# Mutating a nanobody against archaeal MoaE

The target is molybdenum cofactor biosynthesis protein MoaE, from Archaea.

Target sequence: MRVSSPQTVPTGRRRGCRCDGSRRRQPAAVLEGFRRVARIEARVGEPAFVARVTVRVEEDALDPSALRELLDSSGCGSIVSFVGLTRGQEDGVAVEHLEFDAWEQQLPSVLQDIAIRAVERFDVSSVVMAHRTGVVKPAEPIVCIHVGSPHRAEGFEACSWLISELKSQAPLWKKEVLASGEVWKSGLG

Starting nanobody, numbered sequentially rather than by an antibody scheme: QLQLVESGGGLVQAGGSMRLSCAASGSIGNYPMGWHRQAPGKQRELVAAIGAGVTFYDDSVKGRFTISRDNTKNTVYLQMNSLKVEDTAVYYCARSEGGNVTDADYWGQGTQVTVSS

Backbone model:
Amino acid sequence: MRVSSPQTVPTGRRRGCRCDGSRRRQPAAVLEGFRRVARIEARVGEPAFVARVTVRVEEDALDPSALRELLDSSGCGSIVSFVGLTRGQEDGVAVEHLEFDAWEQQLPSVLQDIAIRAVERFDVSSVVMAHRTGVVKPAEPIVCIHVGSPHRAEGFEACSWLISELKSQAPLWKKEVLASGEVWKSGLG
Amino acid sequence: QLQLVESGGGLVQAGGSMRLSCAASGSIGNYPMGWHRQAPGKQRELVAAIGAGVTFYDDSVKGRFTISRDNTKNTVYLQMNSLKVEDTAVYYCARSEGGNVTDADYWGQGTQVTVSS
Repeated sequence: MRVSSPQTVPTGRRRGCRCDGSRRRQPAAVLEGFRRVARIEARVGEPAFVARVTVRVEEDALDPSALRELLDSSGCGSIVSFVGLTRGQEDGVAVEHLEFDAWEQQLPSVLQDIAIRAVERFDVSSVVMAHRTGVVKPAEPIVCIHVGSPHRAEGFEACSWLISELKSQAPLWKKEVLASGEVWKSGLG
Repeated sequence: QLQLVESGGGLVQAGGSMRLSCAASGSIGNYPMGWHRQAPGKQRELVAAIGAGVTFYDDSVKGRFTISRDNTKNTVYLQMNSLKVEDTAVYYCARSEGGNVTDADYWGQGTQVTVSS
């Protein structure tokens, strides 16, 4: 694939740049390139206050319980969590799976920026946010958010805000794969 | 066998503007589309991407470049304003079928943009 070598790239495939030409994508290579999740810890607040932000972009299945263990709940009186799932249907039509395309080099820093802004805006203590890329099957988690805060009100507000900002700002594209074909959606839902 | 053909490149003075077009031989639907560039001796980099209507940009071009699409013409555009010498590169249009838009599935042959000081 010319991802690797685009010199006069044939529109098919070729030499090491393209497989058999049946598919222009090489899902395994893309998945392999993002198997390791970048964990970003950020400090928020001036002067000495430190808030923990952890973001992950994963090609493999999310584990919401394991992700919650990354949340620093010291001093928190509340943890609010959101787990977005893939439903098995859309408007009565079965969905075989979803596929998420991403600008993977930018996605972690966008999620980190969103999470840091939530800490600043709502005065919550800690945020974990993770999103899948690639193929997501029915009932699998797509996104997982955990928010730690002193009290519950700011936690709920932050969690709701985080979901909305992710859907509007994250460089992600969603494809629905149906028995009848594939559809790239206009948004993340 | 989708084909993408870029046009609109050329020589422009720094501070100038230029619009690139990418004509597709078939429907581009809501597929993720992107403009990449490769300067001499550098790796190809994605500079702008668009889904159905939501756009994303590399920091180096944010505020200066605008990607857009016209699905009735199966065409993607890149409006480049306030051009700098460092924008000199071959610009490629690409379509992703999924995964990572930086590793797109279909590529054009490229169009040269040269920004002179």

Every structure and binding outcome here comes from computation, not measurement.

## Asn100 to Phe, Ala104 to Asp

These mutations greatly weaken predicted binding. In the binder's CDR3 loop, Asn100 hydrogen-bonds to target Asp101 and Glu104. The mutant docks differently, with Phe100 against target residues including Phe82 and Ile163, and binder Asp104 salt-bridged to target Lys185. The ring may prefer hydrophobic surroundings to the original acidic patch. The starting design remains the baseline.

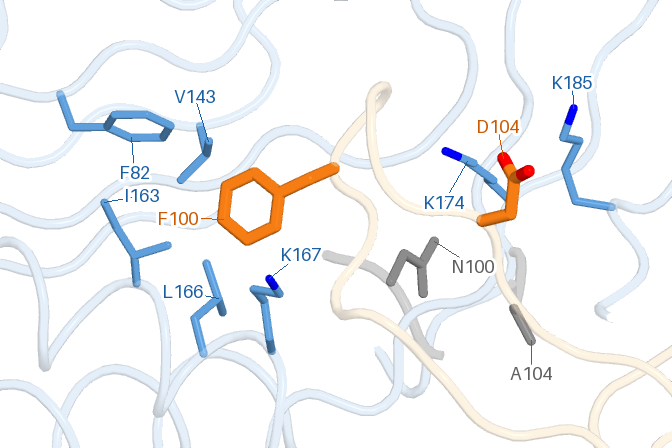
Asn100 to Phe and Ala104 to Asp in the mutant's pose near target Phe82, Ile163 and Lys185, with old side chains gray, new ones orange and target residues blue. Throughout, dashed lines are the polar contacts of just the one model drawn; only those that persist from model to model count as bonds in the text.

## Ala49 to His, Gly98 to Tyr

Introducing this pair is predicted to lower binding sharply. Ala49 in CDR2 nestles against target Trp103 and Trp173, while Gly98 in CDR3 skims target Glu99, Asp101 and Trp184. Either new ring could crowd the interface, but the mutant has no reliable pose to confirm this.

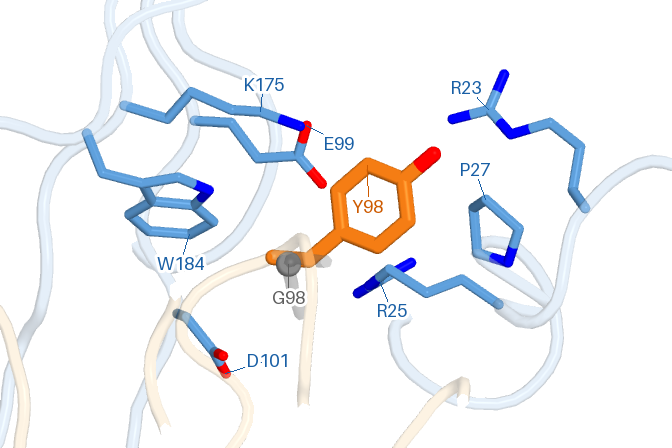
Gly98 to Tyr, overlaid on the baseline pose near target Glu99, Asp101 and Trp184.

## Gly51 to Ile, Asp105 to Tyr

Relative to the baseline, these mutations make a much poorer predicted binder. Gly51 in CDR2 only grazes target Trp173, as Asp105 in CDR3 does target Met1. Such faint contacts do not explain the loss, and the mutant cannot be placed confidently.

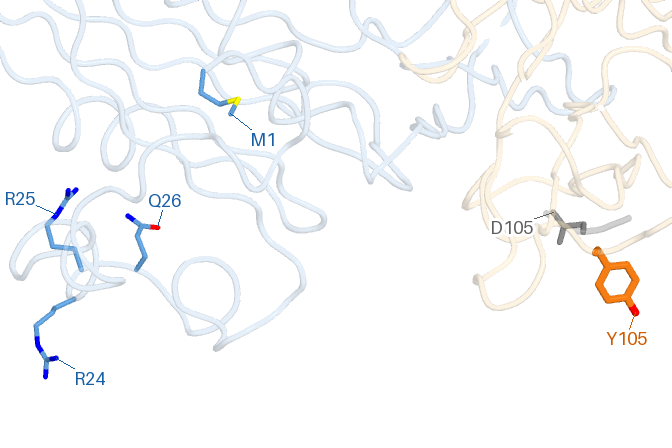
Asp105 to Tyr near target Met1, Arg24 and Arg25.

## Ser96 to Gly, Glu97 to Asp, Gly98 to Ala

These CDR3 mutations severely weaken modelled binding. In the baseline, Ser96 hydrogen-bonds to target Asp101, and the Glu97 backbone to target Lys175. No dependable pose emerges; losing the serine hydroxyl or changing the loop's flexibility could be responsible.

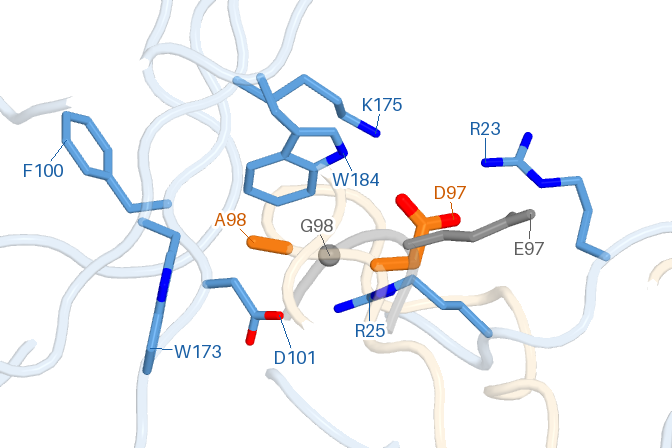
Glu97 to Asp and Gly98 to Ala, overlaid on the baseline pose near target Asp101 and Lys175.

## Ser96 to Arg, Gly98 to Trp, Asp105 to Ser

Introducing this trio is expected to lower binding steeply. Arginine might seem a natural partner for target Asp101, but it replaces a compact serine already bonded there, while tryptophan adds bulk nearby. Crowding is plausible, though the mutant's placement is uncertain.

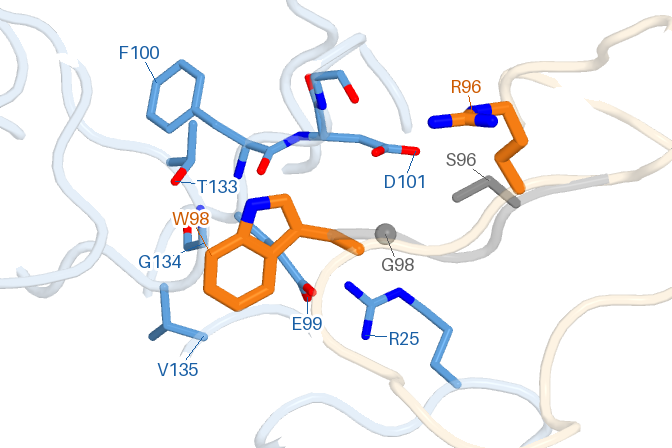
Gly98 to Trp and Ser96 to Arg, overlaid on the baseline pose near target Glu99 and Asp101.

## Gly53 to Asp, Val54 to Lys, Asn100 to Ser, Thr102 to Gln

Together these make a better predicted binder, which becomes the baseline. Where Thr102 in CDR3 only brushes target Trp103, the longer Gln102 lies along it and hydrogen-bonds to the backbone of target Glu104 and Gln105. In CDR2, two previously unengaged positions reach the target: Lys54 bonds to its Lys167 backbone, and Asp53 grazes its Ser186.

The pose shifts, Ser100 loses the asparagine's hydrogen bonds, and binder Gly99 loses its backbone bond to target Ala102. The new contacts seem to outweigh these costs, though no mutation can be credited alone.

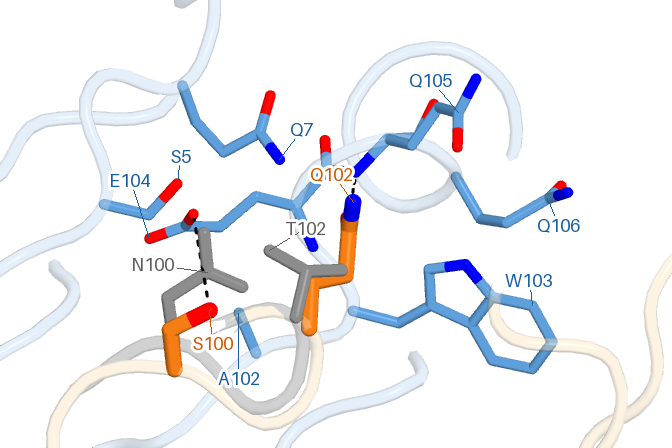
Asn100 to Ser and Thr102 to Gln beside target Trp103, Glu104 and Gln105.

## Gly51 to Glu, Gly98 to Ile, Gln102 to Gly

This combination greatly weakens computed binding and leaves no trustworthy pose. It removes the glutamine side chain that reaches target Glu104 and Gln105, and enlarges two glycines lying close to the target. Either kind of change could hurt.

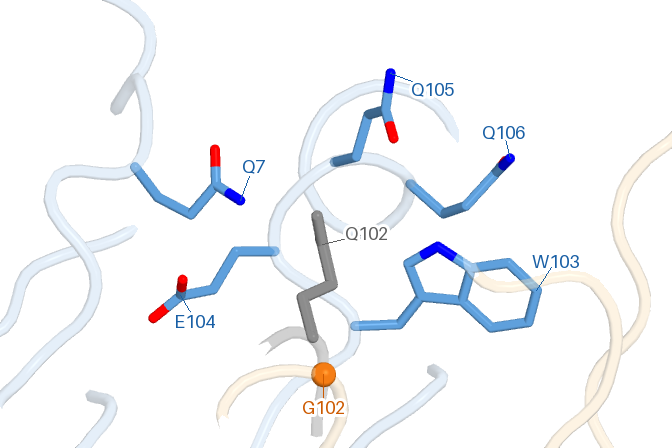
Gln102 to Gly, overlaid on the baseline pose near target Trp103, Glu104 and Gln105.

## Tyr31 to Ile, Ile50 to Leu, Asp58 to His, Ser96 to His

Introducing these four lowers predicted binding drastically. Ile31, Leu50 and His58 keep their predecessors' contacts with target Trp184, Trp173 and Trp103, respectively, but His96 loses the hydrogen bond to target Asp101. In the shifted pose, binder Asn30 leaves target Trp184 and Gln102 loses its bond to target Gln105. A new bond from Lys54 to target Ala170 apparently cannot compensate.

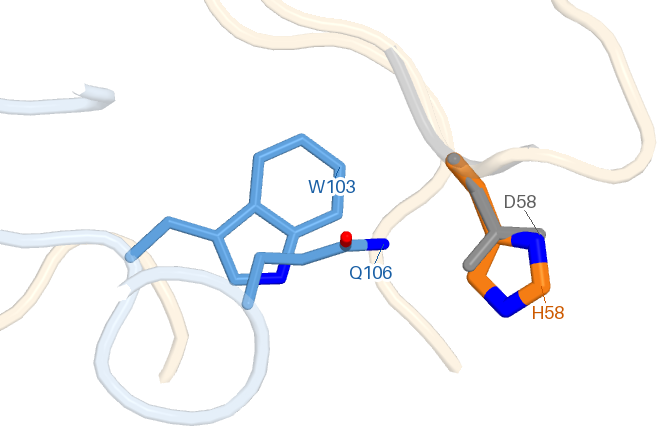
Asp58 to His in the mutant's pose, beside target Trp103 and Gln106.

## Ala52 to Val, Glu97 to Arg

Relative to the baseline, this pair makes a better predicted binder, and both mutations are kept. Ala52 in CDR2 contacts only target Ser186, whereas the branched valine also reaches target Trp184 and Lys185. Arg97 gives up the backbone bond to target Lys175 and finds no lasting partner, while binder Gly99 regains its bond to target Ala102. Fuller packing, a resettled CDR3 or both may account for the gain.

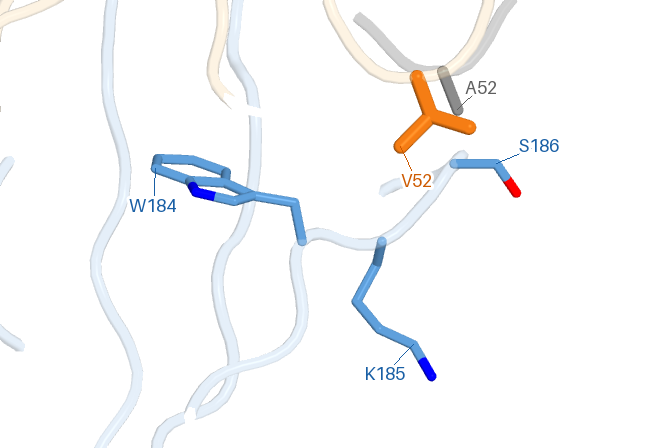
Ala52 to Val against target Trp184, Lys185 and Ser186.

## Asp58 to Phe, Val101 to Met

These mutations have essentially no effect on predicted binding, so the baseline stands. Phe58 rests on target Trp103 as the aspartate does. Met101 keeps the backbone bond to target Ala102 and adds contacts with target Asp101, but binder Gln102 loses its packing against target Glu104. Gains and losses may cancel.

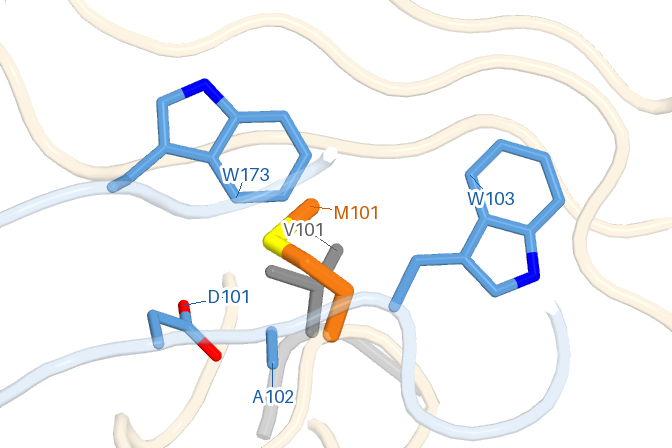
Val101 to Met in the mutant's pose, near target Asp101, Ala102 and Trp173.

## Pro32 to Ser, Tyr57 to Phe, Gly99 to Pro

Introducing this set sharply lowers modelled binding. Pro32 in CDR1 sits against target Trp173 and Trp184, contacts that serine loses. Pro99 gains packing but, lacking a backbone NH, does not reproduce the glycine's hydrogen bonds to target Glu99, Asp101 and Ala102. The pose shifts, position 57 loses its backbone bond to target Gln106, and binder Tyr31 and Val52 lose their packing against target Trp184.

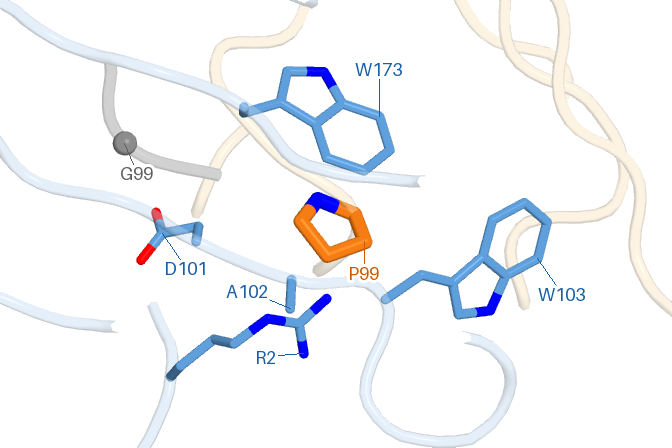
Gly99 to Pro in the mutant's pose, near target Ala102, Trp103 and Trp173.

## Ala49 to Arg, Asp53 to Pro, Phe56 to Leu

These CDR2 mutations make a far poorer predicted binder, with no convincing pose. Ala49 and Phe56 both lie against target Trp103 and Trp173. A long, charged arginine probably fits poorly there, leucine offers less surface than the ring, and proline may distort the loop.

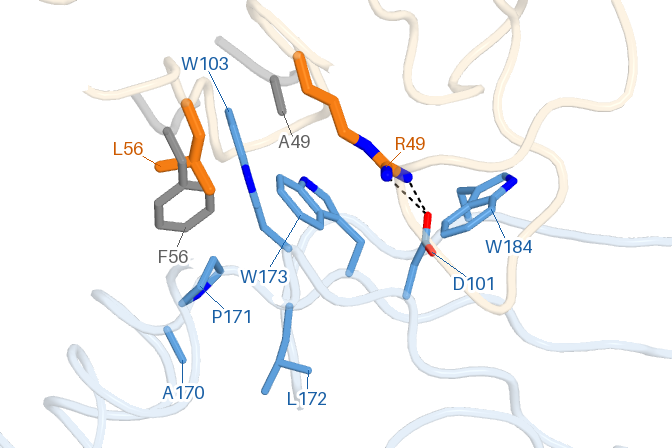
Phe56 to Leu and Ala49 to Arg near target Trp103, Pro171 and Trp173.

## Asp53 to Gly, Gly99 to Ser, Asp103 to Asn

This trio improves predicted binding and is carried forward. Binder Asp103 lies near target Glu104, so neutral asparagine plausibly relieves charge repulsion. Ser99 retains backbone bonds to target Asp101 and Ala102, and the restored Gly53 only skims target Ser186, as the aspartate does. Elsewhere, Lys54 gains a hydrogen bond to the backbone of target Leu172, and Ser100 bonds to target Asp101 and Glu104. The individual contributions cannot be separated.

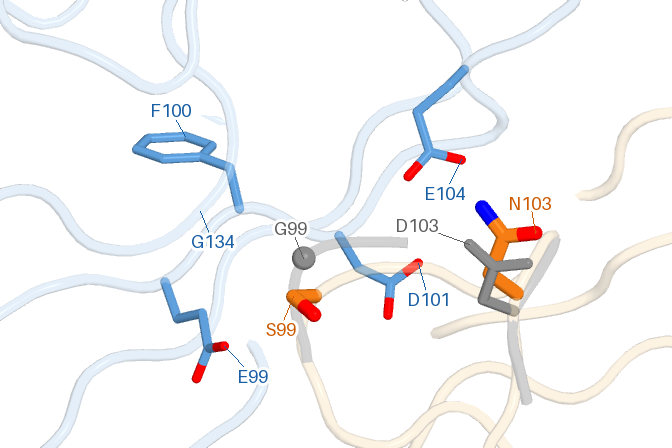
Gly99 to Ser and Asp103 to Asn near target Asp101 and Glu104.

## Tyr57 to Gly, Asp58 to Lys, Ser96 to Thr, Ser100 to Tyr

Introducing these mutations is predicted to lower binding greatly. Both serines bond to target Asp101, and larger residues may not fit the same geometry. Tyr57 and Asp58 contact target Gln106 and Trp103, respectively, so their replacement could also matter. Without a reliable pose, the cause stays open.

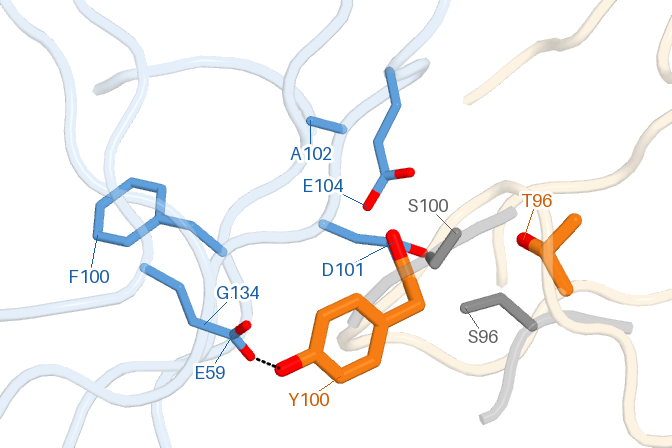
Ser100 to Tyr and Ser96 to Thr near target Asp101 and Glu104.

## Phe56 to Asn, Gln102 to Thr

Relative to the baseline, this pair makes a much poorer predicted binder. Asn56 still touches target Trp103, Pro171 and Trp173 and bonds to the backbone of target Gln169, but a small amide probably replaces aromatic packing poorly. Thr102 bonds to target Glu104 yet loses the glutamine's bonds to the target backbone. Binder Ser99 also loses its bonds to target Asp101 and Ala102.

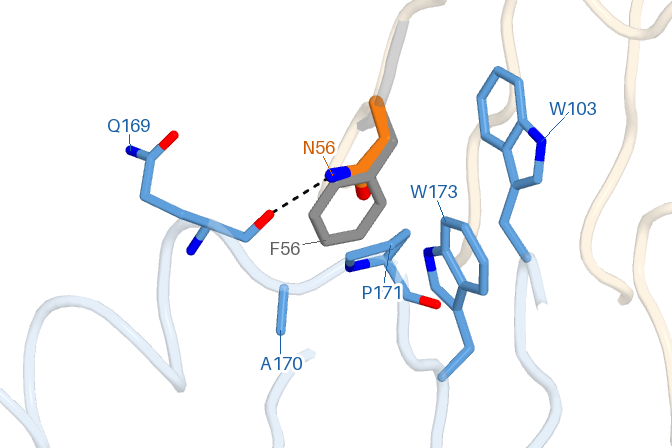
Phe56 to Asn in the mutant's pose, among target Trp103, Gln169, Pro171 and Trp173.

## Tyr31 to Thr, Pro32 to Met, Lys54 to Gln

These mutations weaken computed binding. Tyr31 in CDR1 leans on target Trp184 and hydrogen-bonds to target Lys175 and Glu182; threonine keeps only a faint touch on the tryptophan. Met32 preserves the proline's contacts, while Gln54 trades bonds to the backbone of target Ala170 and Leu172 for target Lys185 and Ser186. Losing the tyrosine is a plausible, though unisolated, cause.

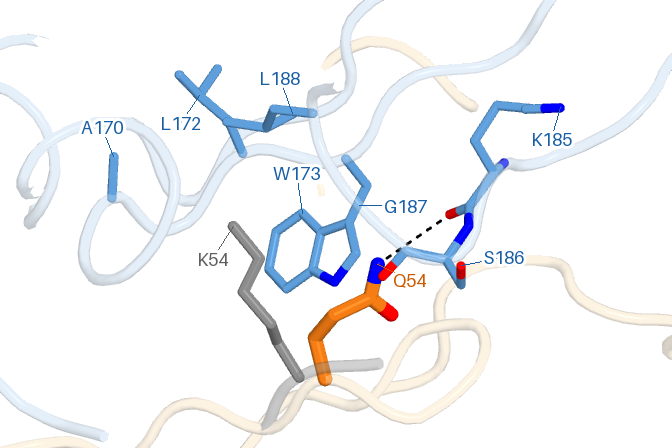
Lys54 to Gln near target Ala170, Leu172, Lys185 and Ser186.

## Gly51 to Glu, Asp58 to Tyr, Gly98 to Glu

Introducing these three severely lowers predicted binding and leaves the pose unresolved. An earlier mutant tolerates a ring at position 58, so suspicion falls on the glycine replacements. Glu51 adds bulk beside target Trp173, and Glu98 would bring negative charge toward target Glu99 and Asp101.

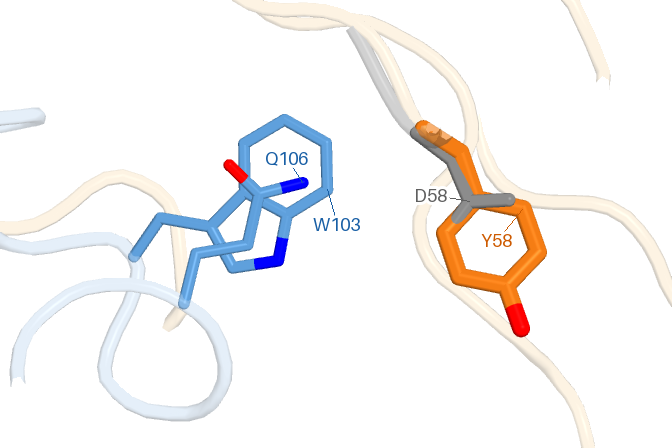
Asp58 to Tyr, overlaid on the baseline pose near target Trp103 and Gln106.

## The resulting design

The best design carries Ala52 to Val, Val54 to Lys, Glu97 to Arg, Gly99 to Ser, Asn100 to Ser, Thr102 to Gln and Asp103 to Asn. Its interface is confidently modelled, and its predicted binding is far better than the starting nanobody's.

Final sequence: QLQLVESGGGLVQAGGSMRLSCAASGSIGNYPMGWHRQAPGKQRELVAAIGVGKTFYDDSVKGRFTISRDNTKNTVYLQMNSLKVEDTAVYYCARSRGSSVQNADYWGQGTQVTVSS

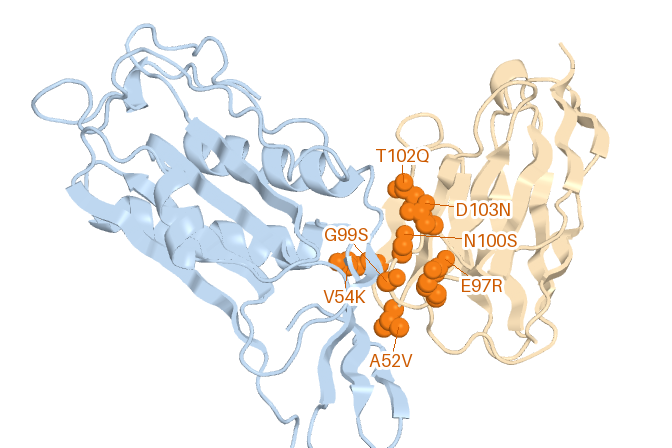
The final complex, with the target pale blue, the binder pale orange and side chains that differ from the start as orange spheres.

## What MoaE wants from a binder

The predictions favor nonpolar packing around the target's tryptophans: aromatic Phe56 and aliphatic Val101 against target Trp103 and Trp173, a small Ala49 alongside, and Tyr31, Pro32 and Val52 against target Trp184.

Along target Asp101 to Gln105, they favor a hydrogen-bonding CDR3, with compact serines at binder positions 96 and 100, available backbone groups at 99 and 101, a long glutamine at 102 and a neutral residue at 103. In CDR2, Lys54 supplies a long donor that reaches the target backbone.

They disfavor enlarging binder Ala49, Gly51 or Gly98, replacing Ser96, shrinking Tyr31, Phe56 or Gln102, and placing proline at 99 or an aromatic ring at 100. Because every mutant combines several mutations, these preferences are inferences from the overall pattern.